# Editing an antibody Fv against a Lacticaseibacillus cysteine desulfurase

The target is cysteine desulfurase from Lacticaseibacillus, possibly a single domain of it.

Target sequence: MALTETVKVLGDSKTYKLSPNVKRYTLMDTGFMRTKNGGFQMERALDPNSPFTSANKLRITVSKDLDKFSMSVTTANGLRAVDIFKSDKTAANVEQYNYVLENLLERQVLAVVD

Starting Fv, numbered sequentially along each chain: VH: QVQLQQSDAELVKPGASVKISCKASGYSTYFEQMHWAKQKPEQGLEWIGYIDPQSGITKYNEKFKGKATLTADKSSSTAYMQLNSLTSEDSAVYFCKRDFRRHWGQGTTLTVSS VL: DIQMTQSPASLSVSVGETVTITCRASENIEEGLAWYQQKQGKSPQLLVYAASILKDGVPSRFSGSGSGTQYSLKINSLQSEDFGSYYCQHSYDYPLTFGGGTRLEIK

Predicted complex (target, then binder):
């Protein structure tokens, strides 16, 4: 998945960028893990009752220089993008997605592009 | 508000294992990384590692690999740290915390005595 | 591993004095530093994060500063409730090491 300066998740109405205030400690503080390449990655299952293996998940990857990122919602195995906004069956996914994104905005990891 | 309640003090024999629990009360649909720290009297604080309860991914301070095993039960909002092959050097107060910036449990005193 | 060197190890001071505690990181940690207060028999409590941002509810007599490898916690007009131990911790890379601590005692 390509790292870009702005990202719009499939089906989302908002476009995101990295906050101009993002720092390594901000990523460490919000649940990102260092990757072998020196970048940062987080994953979150979007089903509060399905802890690990069968839930759609949010994945965010940030470059080591904190200038580019990727963000997507996928199936649990990460192989296919999922539009969680399309169906009432994924309404709980959308709620969790919004909760995570609101936290990342508040903590100045991401910012909205308008 | 989230509170972290740790299990009671333990008195154990050398060579035994112990499992310390850390229960998050007020747990919502989002469970942040759980970090663990060790504090021996007059020796300060050491970071042991964390578990991401969403993914099950752990990270350990190399000093504690093989000594500590971190697990979590998302359905009960409880994180665990198992300490193996106990010696007197493992006698300490052990803390859990949700985020190294946020909230600490009350501590669990472990005494390893023959 | 990033080593955090905290000084002084202990300090005897009187109420009303101004105290400065320092932490030096063995490499640039880009302001990824927190300060904790620990009173005897209690768990640590966050005072400052991001080197200089005061946690909500912490008295304004506490302030953090620094960049790169050099960081300080300052306590103006020390109060009796400020005695205890203080620790820095970085969040730049694993392991997330602590400074050795500073025990602040009443003179």
């Amino acid at each position: 998945m390509a790292l870009t300066e702005t990202v719009k998740v499939l089906g989302d109405s908002k476009t995101y960028k990295l906050s101009p205030n993002v720092k390594r400690y901000t990523l460490m503080d919000t649940g990102f893990m260092r990757t072998k390449n020196g970048g940062f990655q987080m994953e979150r299952a979007l089903d509060p009752n399905s802890p690990f293996t069968s839930a759609n998940k949010l994945r965010i990857t940030v470059s080591k220089d904190l200038d580019k990122f990727s963000m997507s919602v996928t199936t649990a195995n990460g192989l296919r993008a999922v539009d969680i906004f399309k169906s009432d069956k994924t309404a709980a996914n959308v709620e969790q997605y919004n909760y995570v994104l609101e936290n990342l905005l508040e903590r100045q990891v991401l910012a909205v592009v308008d | 508000q989230v509170q972290l309640q740790q299990s009671d003090a333990e008195l154990v024999k050398p060579g035994a294992s112990v499992k310390i629990s850390c229960k998050a009360s007020g747990y919502s649909t989002y469970f942040e990384q759980m970090h663990w720290a060790k504090q021996k009297p007059e020796q300060g604080l050491e970071w042991i590692g964390y578990i991401d309860p969403q993914s099950g991914i752990t990270k350990y301070n190399e000093k504690f690999k093989g000594k500590a095993t971190l697990t979590a039960d998302k359905s009960s909002s409880t994180a665990y740290m198992q300490l193996n092959s106990l010696t007197s050097e493992d006698s300490a107060v052990y803390f859990c915390k949700r985020d190294f910036r946020r909230h600490w449990g009350q501590g669990t005193t472990l005494t390893v005595s023959s | 591993d990033i080593q955090m060197t905290q000084s002084p190890a202990s300090l005897s001071v009187s109420v009303g004095e101004t105290v400065t505690i320092t932490c030096r990181a063995s490499e640039n940690i880009e302001e990824g530093l927190a300060w904790y207060q620990q009173k005897q028999g209690k768990s640590p409590q966050l005072l400052v994060y991001a080197a200089s941002i005061l946690k909500d509810g912490v008295p304004s007599r506490f302030s953090g500063s620094g960049s790169g490898t050099q960081y300080s916690l300052k306590i103006n007009s020390l109060q009796s409730e400020d005695f205890g131990s203080y620790y820095c911790q970085h969040s730049y890379d694993y392991p997330l090491t602590f400074g050795g601590g500073t025990r602040l005692e009443i003179k």

All structures and outcomes here are computed, with each effect drawn from comparing predicted interfaces and none measured.

Trial 1. The edits are VH Thr29Val, Asp99Glu and Arg101Ser. Thr29, in CDR-H1, has no steady contact. In CDR-H3, Asp99 forms a salt bridge with target Arg107, while Arg101 rests against that same arginine despite their like charges. In this binder, the three edits are predicted to reduce binding. The variant cannot be placed reliably on the target, so there are no new contacts to explain the loss. The starting design remains the running best.

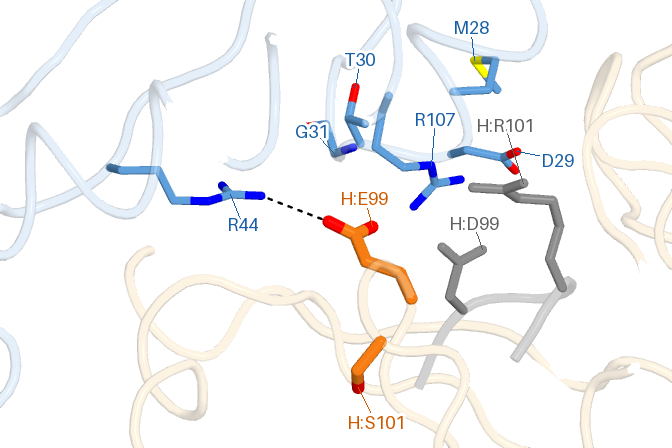
VH Asp99Glu and Arg101Ser near target Asp29 and Arg107, with old side chains in gray, new ones in orange and target residues in blue. Dashes in these pictures mark polar contacts in a single prediction; the text counts only contacts that most of the models share.

Trial 2. This trial combines VH Gln33Phe and Ile57Lys with VL Ser91Met. Gln33 lies against target Gly31, and Ile57 against target Met33. Ser91, in CDR-L3, only grazes target Arg24, Tyr25, Met28 and Asp29. Predicted binding strength for this variant is far higher than for the running best. Phe33 touches both Gly31 and Met33, Lys57 keeps the Met33 contact, and Met91 settles against Tyr25, Met28 and Asp29. The pose shifts, bringing VL Ala34 and Tyr49 onto Tyr25 while breaking salt bridges to target Lys23 and Arg34. Larger nonpolar side chains plausibly fill the interface better, though no edit can be credited alone. All three are carried forward.

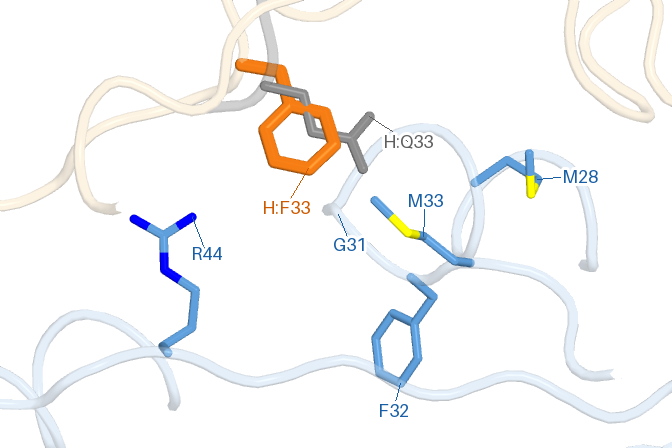
VH Gln33Phe with target Met28, Gly31, Phe32, Met33 and Arg44.

Trial 3. The edits are VH Tyr30Ile, Asp52Gln and Asp99Arg. Tyr30 leans on target Tyr99 and Val100, and Asp52, in CDR-H2, pairs with target Arg44. In the shifted pose, VH Asp99 sits against the like-charged target Asp29. Grafting these edits onto the running best is predicted to loosen its grip on the target greatly. No dependable pose emerges. Giving up the acidic partner of Arg44 is one possible cost, but there are no contacts to confirm it. The edits are dropped.

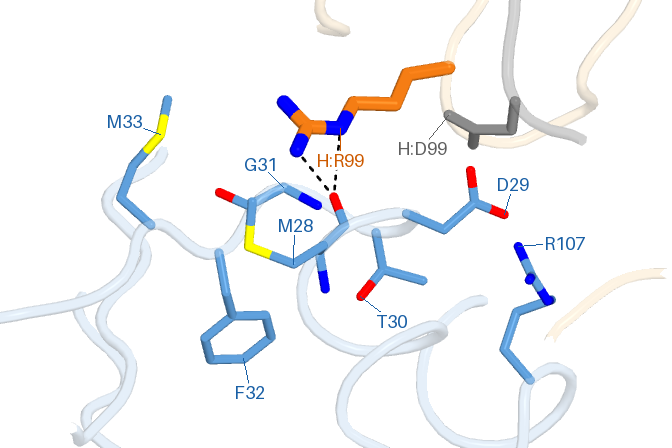
VH Asp99Arg with target Met28 through Met33 and Arg107.

Trial 4. Here VH Tyr30Phe and Asp99Met join VL Tyr92Leu. VH Tyr30 and Asp99 start from the contacts just described, and VL Tyr92 touches target Arg34 and hydrogen-bonds to it through the backbone. On this prediction, the edits would make binding stronger. Met99 lies against target Asp29 and Thr30, Leu92 keeps the backbone bond, and Phe30 has no steady contact. The pose moves again, restoring the salt bridge from VL Asp93 to Arg34 while shedding some contacts with target Arg24, Tyr25 and Met33. A neutral side chain beside Asp29 probably relieves repulsion, and it is notable that the variants carrying Glu or Arg here both lose ground. This variant becomes the running best.

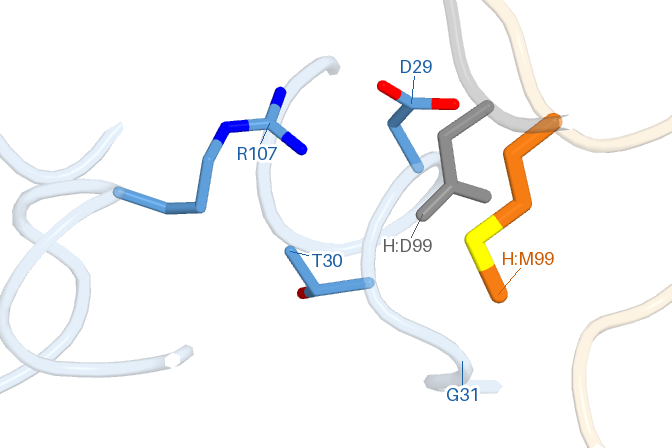
VH Asp99Met with target Asp29, Thr30, Gly31 and Arg107.

Trial 5. The edits are VH Ser55Glu and Arg101Trp, with VL Leu92Tyr. Ser55 has no steady partner, Arg101 rests against target Arg107, and Leu92 makes its backbone bond to target Arg34. This variant is predicted to show much weaker binding than the running best. Trp101 keeps the Arg107 contact and hydrogen-bonds to target Asp29, and Tyr92 preserves the backbone bond. Glu55, however, lands near target Glu43. That repulsion may contribute, although the other two edits cannot be cleared. None is kept.

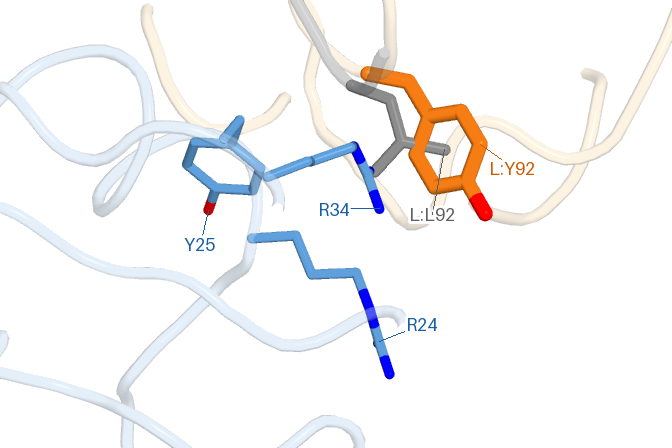
VL Leu92Tyr with target Arg24, Tyr25 and Arg34.

Trial 6. Three neighbors in CDR-H1 change: VH Ser28Phe, Thr29Phe and Phe30Thr. Ser28 brushes target Asn49, and the other two have no steady contact. With these edits, predicted affinity for the target increases. Phe28 lies along a target helix at Glu95, Gln96 and Tyr99. Thr30 makes a backbone hydrogen bond to target Arg44 and touches Pro48, while Phe29 still has no steady partner. Nearby, VH Phe31 gains contacts with target Leu46 and Gln96, and VH Glu32 hydrogen-bonds to Tyr99. The loop as a whole seems to seat better, with a broad aromatic ring covering helix surface that serine did not reach. All three edits are carried forward.

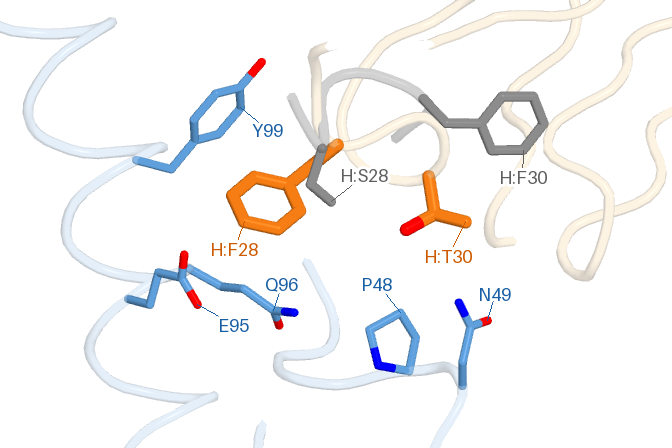
VH Phe30Thr and Ser28Phe, with the old binder laid onto the new pose, near target Pro48, Asn49, Glu95, Gln96 and Tyr99.

Trial 7. The edits are VH Phe28Leu, Glu32Arg and Arg98Ala. All three original residues meet target Tyr99: Phe28 as part of its helix contact, Glu32 by a hydrogen bond, and Arg98 only lightly. In this binder, the set is expected to reduce binding sharply. Leu28 retains Tyr99 but loses target Glu95 and Gln96, Arg32 merely skims Tyr99 and Asn103, and Ala98 has no steady contact. The salt bridge from VL Asp93 to target Arg34 also goes. A thinner hold on the helix is a likely cause, which added VL contacts with target Arg24 and Tyr25 apparently cannot offset. The running best stands.

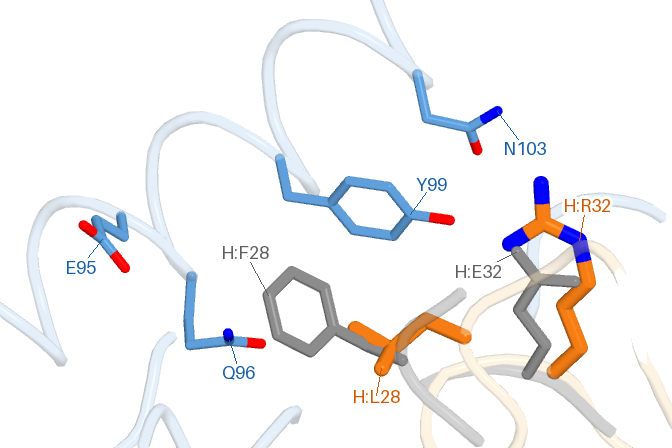
VH Phe28Leu and Glu32Arg with target Glu95, Gln96, Tyr99 and Asn103.

Trial 8. This trial pairs VH Gln54Glu with VL Tyr49Arg and Asp93Ser. Gln54 touches target Arg44 and Ala45 and hydrogen-bonds to the Ala45 backbone. The framework residue Tyr49 grazes target Arg107, and Asp93 pairs with target Arg34. Modelled binding strength seems far lower than for the running best. Glu54 keeps only its contact with Ala45, Arg49 brings positive charge near Arg107, and Ser93 loses the salt bridge. Each could hurt. Glutamate, for instance, lacks the amide that lets glutamine donate a hydrogen bond to a backbone carbonyl. The edits are discarded.

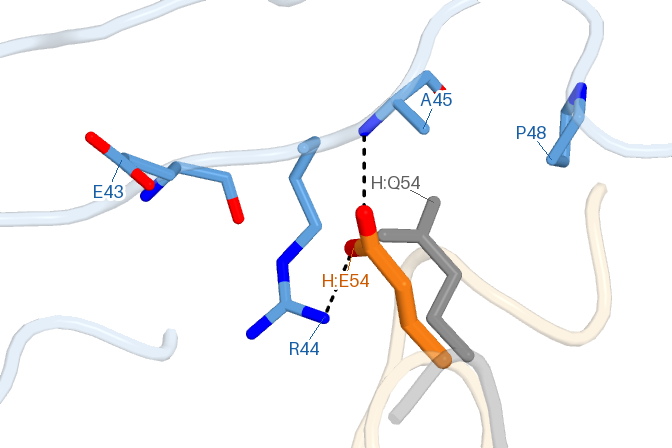
VH Gln54Glu with target Glu43, Arg44, Ala45 and Pro48.

Trial 9. The single edit is VL Gly32Phe, at a CDR-L1 position that lightly touches target Tyr25. Grafting it onto the running best is predicted to loosen the grip considerably. Phe32 does contact target Arg24 and Tyr25, but VL Leu92 and Asp93 both lose their bonds to target Arg34, and VH Thr30 loses its bond to target Arg44. The ring probably needs more room than the site offers, or the loop needs glycine's flexibility. A local gain in contact can cost interactions across both chains. Gly32 stays.

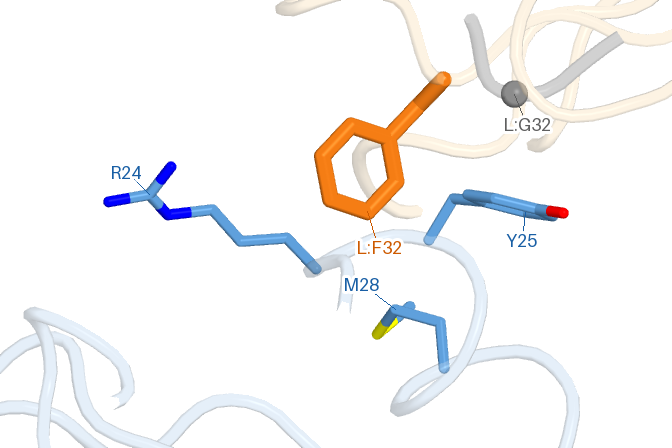
VL Gly32Phe with target Arg24, Tyr25 and Met28.

Trial 10. The edits are VH Arg102Lys with VL Leu92Met and Asp93Glu. Arg102 forms a salt bridge with target Asp29 while lying near target Arg107, and Leu92 and Asp93 both hold target Arg34. On this prediction, the changes would make binding weaker. Met92 keeps the backbone bond, but Lys102 has no steady contact and Glu93 only brushes target Met28. VH Phe100 also lets go of target Thr30 and Asn103, and VH Arg101 loses a salt bridge it has by now formed with target Glu106. Both charge-preserving swaps forfeit their pairings, suggesting that length and shape matter along with charge. The edits are not kept.

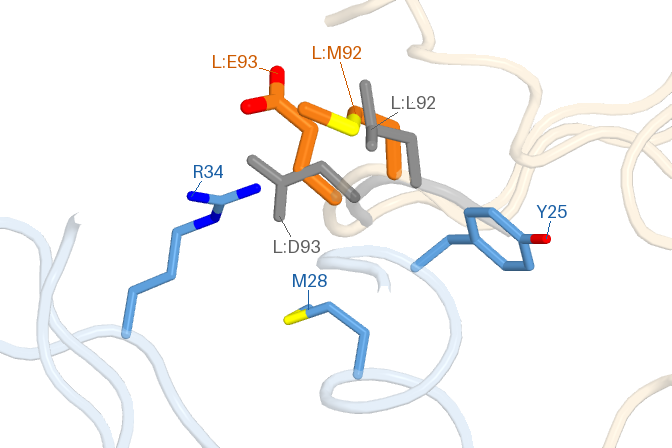
VL Leu92Met and Asp93Glu with target Tyr25, Met28 and Arg34.

Trial 11. VH Phe31Trp is combined with VL Glu30Gln and Tyr49Arg. Phe31 sits among target Arg44, Leu46, Gln96, Tyr99 and Val100. Glu30 lightly touches target Arg24 and Tyr25, and Tyr49 grazes target Arg107. The variant is expected to bind more weakly than the running best. Trp31 adds a contact with target Ala45 and a hydrogen bond to Gln96, Arg49 bonds to the backbone of target Glu106, and Gln30 remains peripheral. VL Leu92 loses its bond to target Arg34. These mixed changes do not clearly explain the result, though tryptophan may be too bulky here. The running best is unchanged.

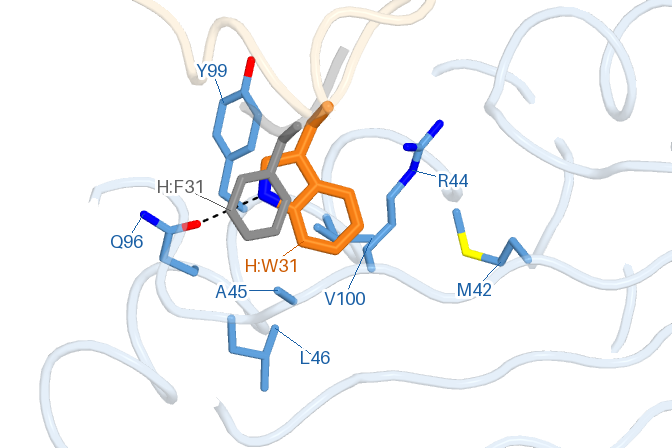
VH Phe31Trp with target Arg44, Ala45, Leu46, Gln96, Tyr99 and Val100.

Trial 12. The single edit is VH Phe31Leu, replacing the ring that sits among target Arg44, Leu46, Gln96, Tyr99 and Val100. With this edit, affinity for the target is expected to increase. Leu31 keeps all of those neighbors except Leu46. The contacts alone do not account for the gain, but a smaller hydrophobic side chain may fit with less strain, which would agree with the tryptophan variant. Leu31 is carried forward.

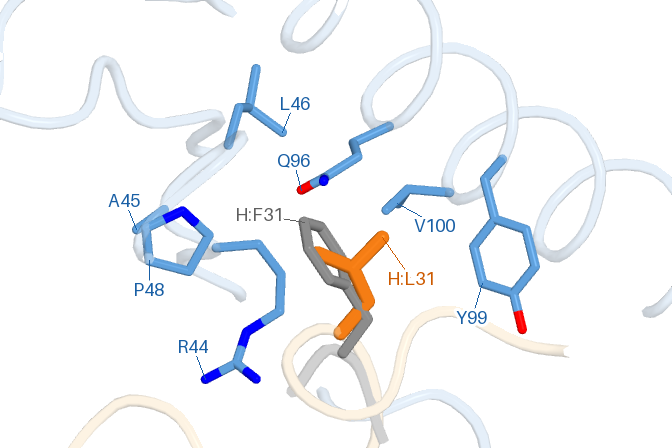
VH Phe31Leu with target Arg44, Leu46, Gln96, Tyr99 and Val100.

Trial 13. The edit is VH Tyr27Phe, which removes the hydroxyl from a CDR-H1 residue in glancing contact with target Tyr99. In this binder, it is predicted to leave binding essentially unaltered. Phe27 makes the same light contact, so the hydroxyl appears to add little. The running best keeps Tyr27.

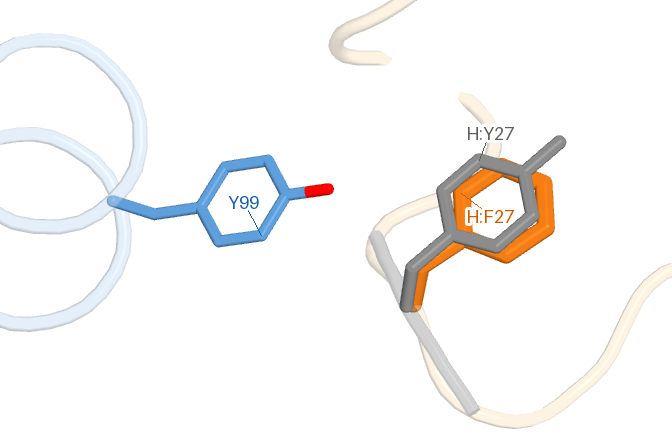
VH Tyr27Phe with target Tyr99.

Trial 14. The edits are VH Tyr27Asp, Asp52Glu and Phe100His. Tyr27 grazes target Tyr99, Asp52 pairs with target Arg44, and Phe100 lies against target Thr30 and Asn103. Computed binding strength is far lower than for the running best. Asp27 touches Tyr99, Glu52 keeps the salt bridge, and His100 trades the Thr30 contact for Tyr99 and a hydrogen bond to Asn103. Elsewhere, the backbone bond to Arg44 passes from VH Thr30 to Leu31, VH Arg98 loses a hydrogen bond to Tyr99, and VL Asp93 parts from target Arg34. Replacing two aromatic rings with more polar groups, or lengthening the acid, may unsettle the loops. The edits are dropped.

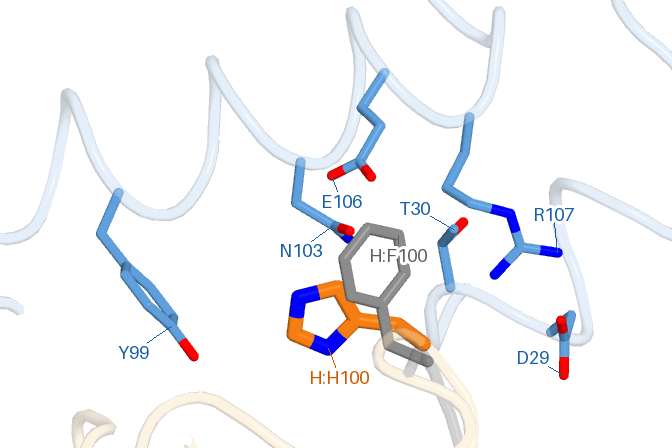
VH Phe100His with target Asp29, Thr30, Tyr99, Asn103, Glu106 and Arg107.

Trial 15. The edits are VH Asp52Ser, Gln54Arg and Arg102Lys. Asp52 and Arg102 form salt bridges with target Arg44 and Asp29, respectively, and Gln54 touches Arg44 and bonds to the backbone of target Ala45. Grafting these edits onto the running best is expected to weaken its hold greatly. Arg54 keeps the backbone bond and gains a salt bridge with target Asp47. However, Ser52 has no steady contact, Lys102 only skims target Asn103, and VH Thr30 loses its contacts with Arg44 and target Pro48. The new charge pair probably cannot repay these losses, and the edits are not kept.

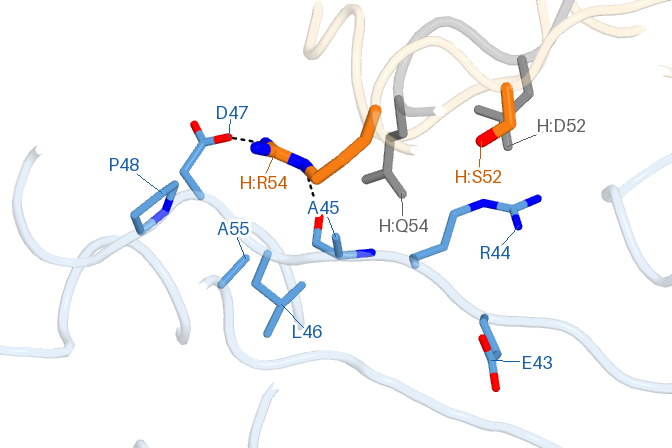
VH Gln54Arg and Asp52Ser with target Glu43 through Pro48.

The best design overall comes from trial 12. It has a confidently modelled interface and is predicted to bind far more strongly than the start. It carries VH Ser28Phe, Thr29Phe, Tyr30Thr, Phe31Leu, Gln33Phe, Ile57Lys and Asp99Met, with VL Ser91Met and Tyr92Leu.

Final sequence: VH: QVQLQQSDAELVKPGASVKISCKASGYFFTLEFMHWAKQKPEQGLEWIGYIDPQSGKTKYNEKFKGKATLTADKSSSTAYMQLNSLTSEDSAVYFCKRMFRRHWGQGTTLTVSS VL: DIQMTQSPASLSVSVGETVTITCRASENIEEGLAWYQQKQGKSPQLLVYAASILKDGVPSRFSGSGSGTQYSLKINSLQSEDFGSYYCQHMLDYPLTFGGGTRLEIK

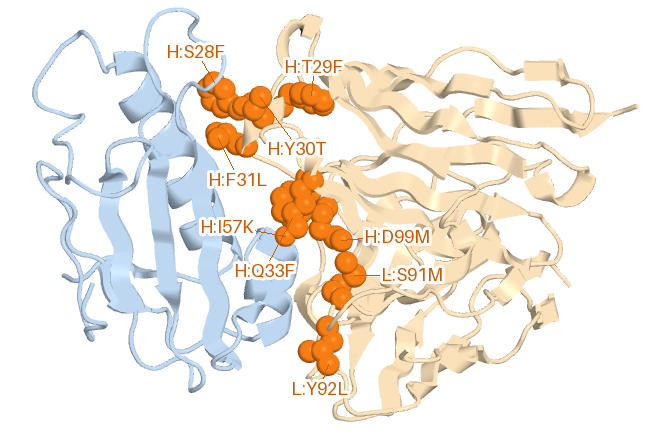
The whole final complex, with the target in pale blue, the binder in pale orange and side chains that differ from the start as orange spheres.

On the target helix running from Glu95 to Arg107, the predictions favor hydrophobic cover edged with polar bonds. That means a ring at VH 28, a medium-sized leucine at VH 31 and VH Phe100 against target Asn103, with VH Glu32 and Arg98 hydrogen-bonding to target Tyr99. Beside target Asp29, they favor a neutral methionine at VH 99. The larger side chains VH Phe33 and VL Met91 arrive together in a large predicted gain, although neither is among the steady contacts of the final model.

The predictions also favor keeping the charge pairs: VH Asp52 with target Arg44, VH Arg101 with target Glu106, VH Arg102 with target Asp29, VL Glu30 with target Arg24, and VL Asp93 with target Arg34. The last of these disappears in many variants predicted to be weaker, though trial 2 improves without it. Hydrogen bonds from VH Gln54 to target Ala45, and from the backbones of VH Thr30 and VL Leu92 to target Arg44 and Arg34, add further support.

The clearest thing to avoid is a bulky ring in place of VL Gly32. With less certainty, because the edits come in groups, the predictions disfavor an acid near target Glu43, arginine at VL 49, tryptophan at VH 31, and even charge-preserving swaps at VH 52, VH 102 and VL 93.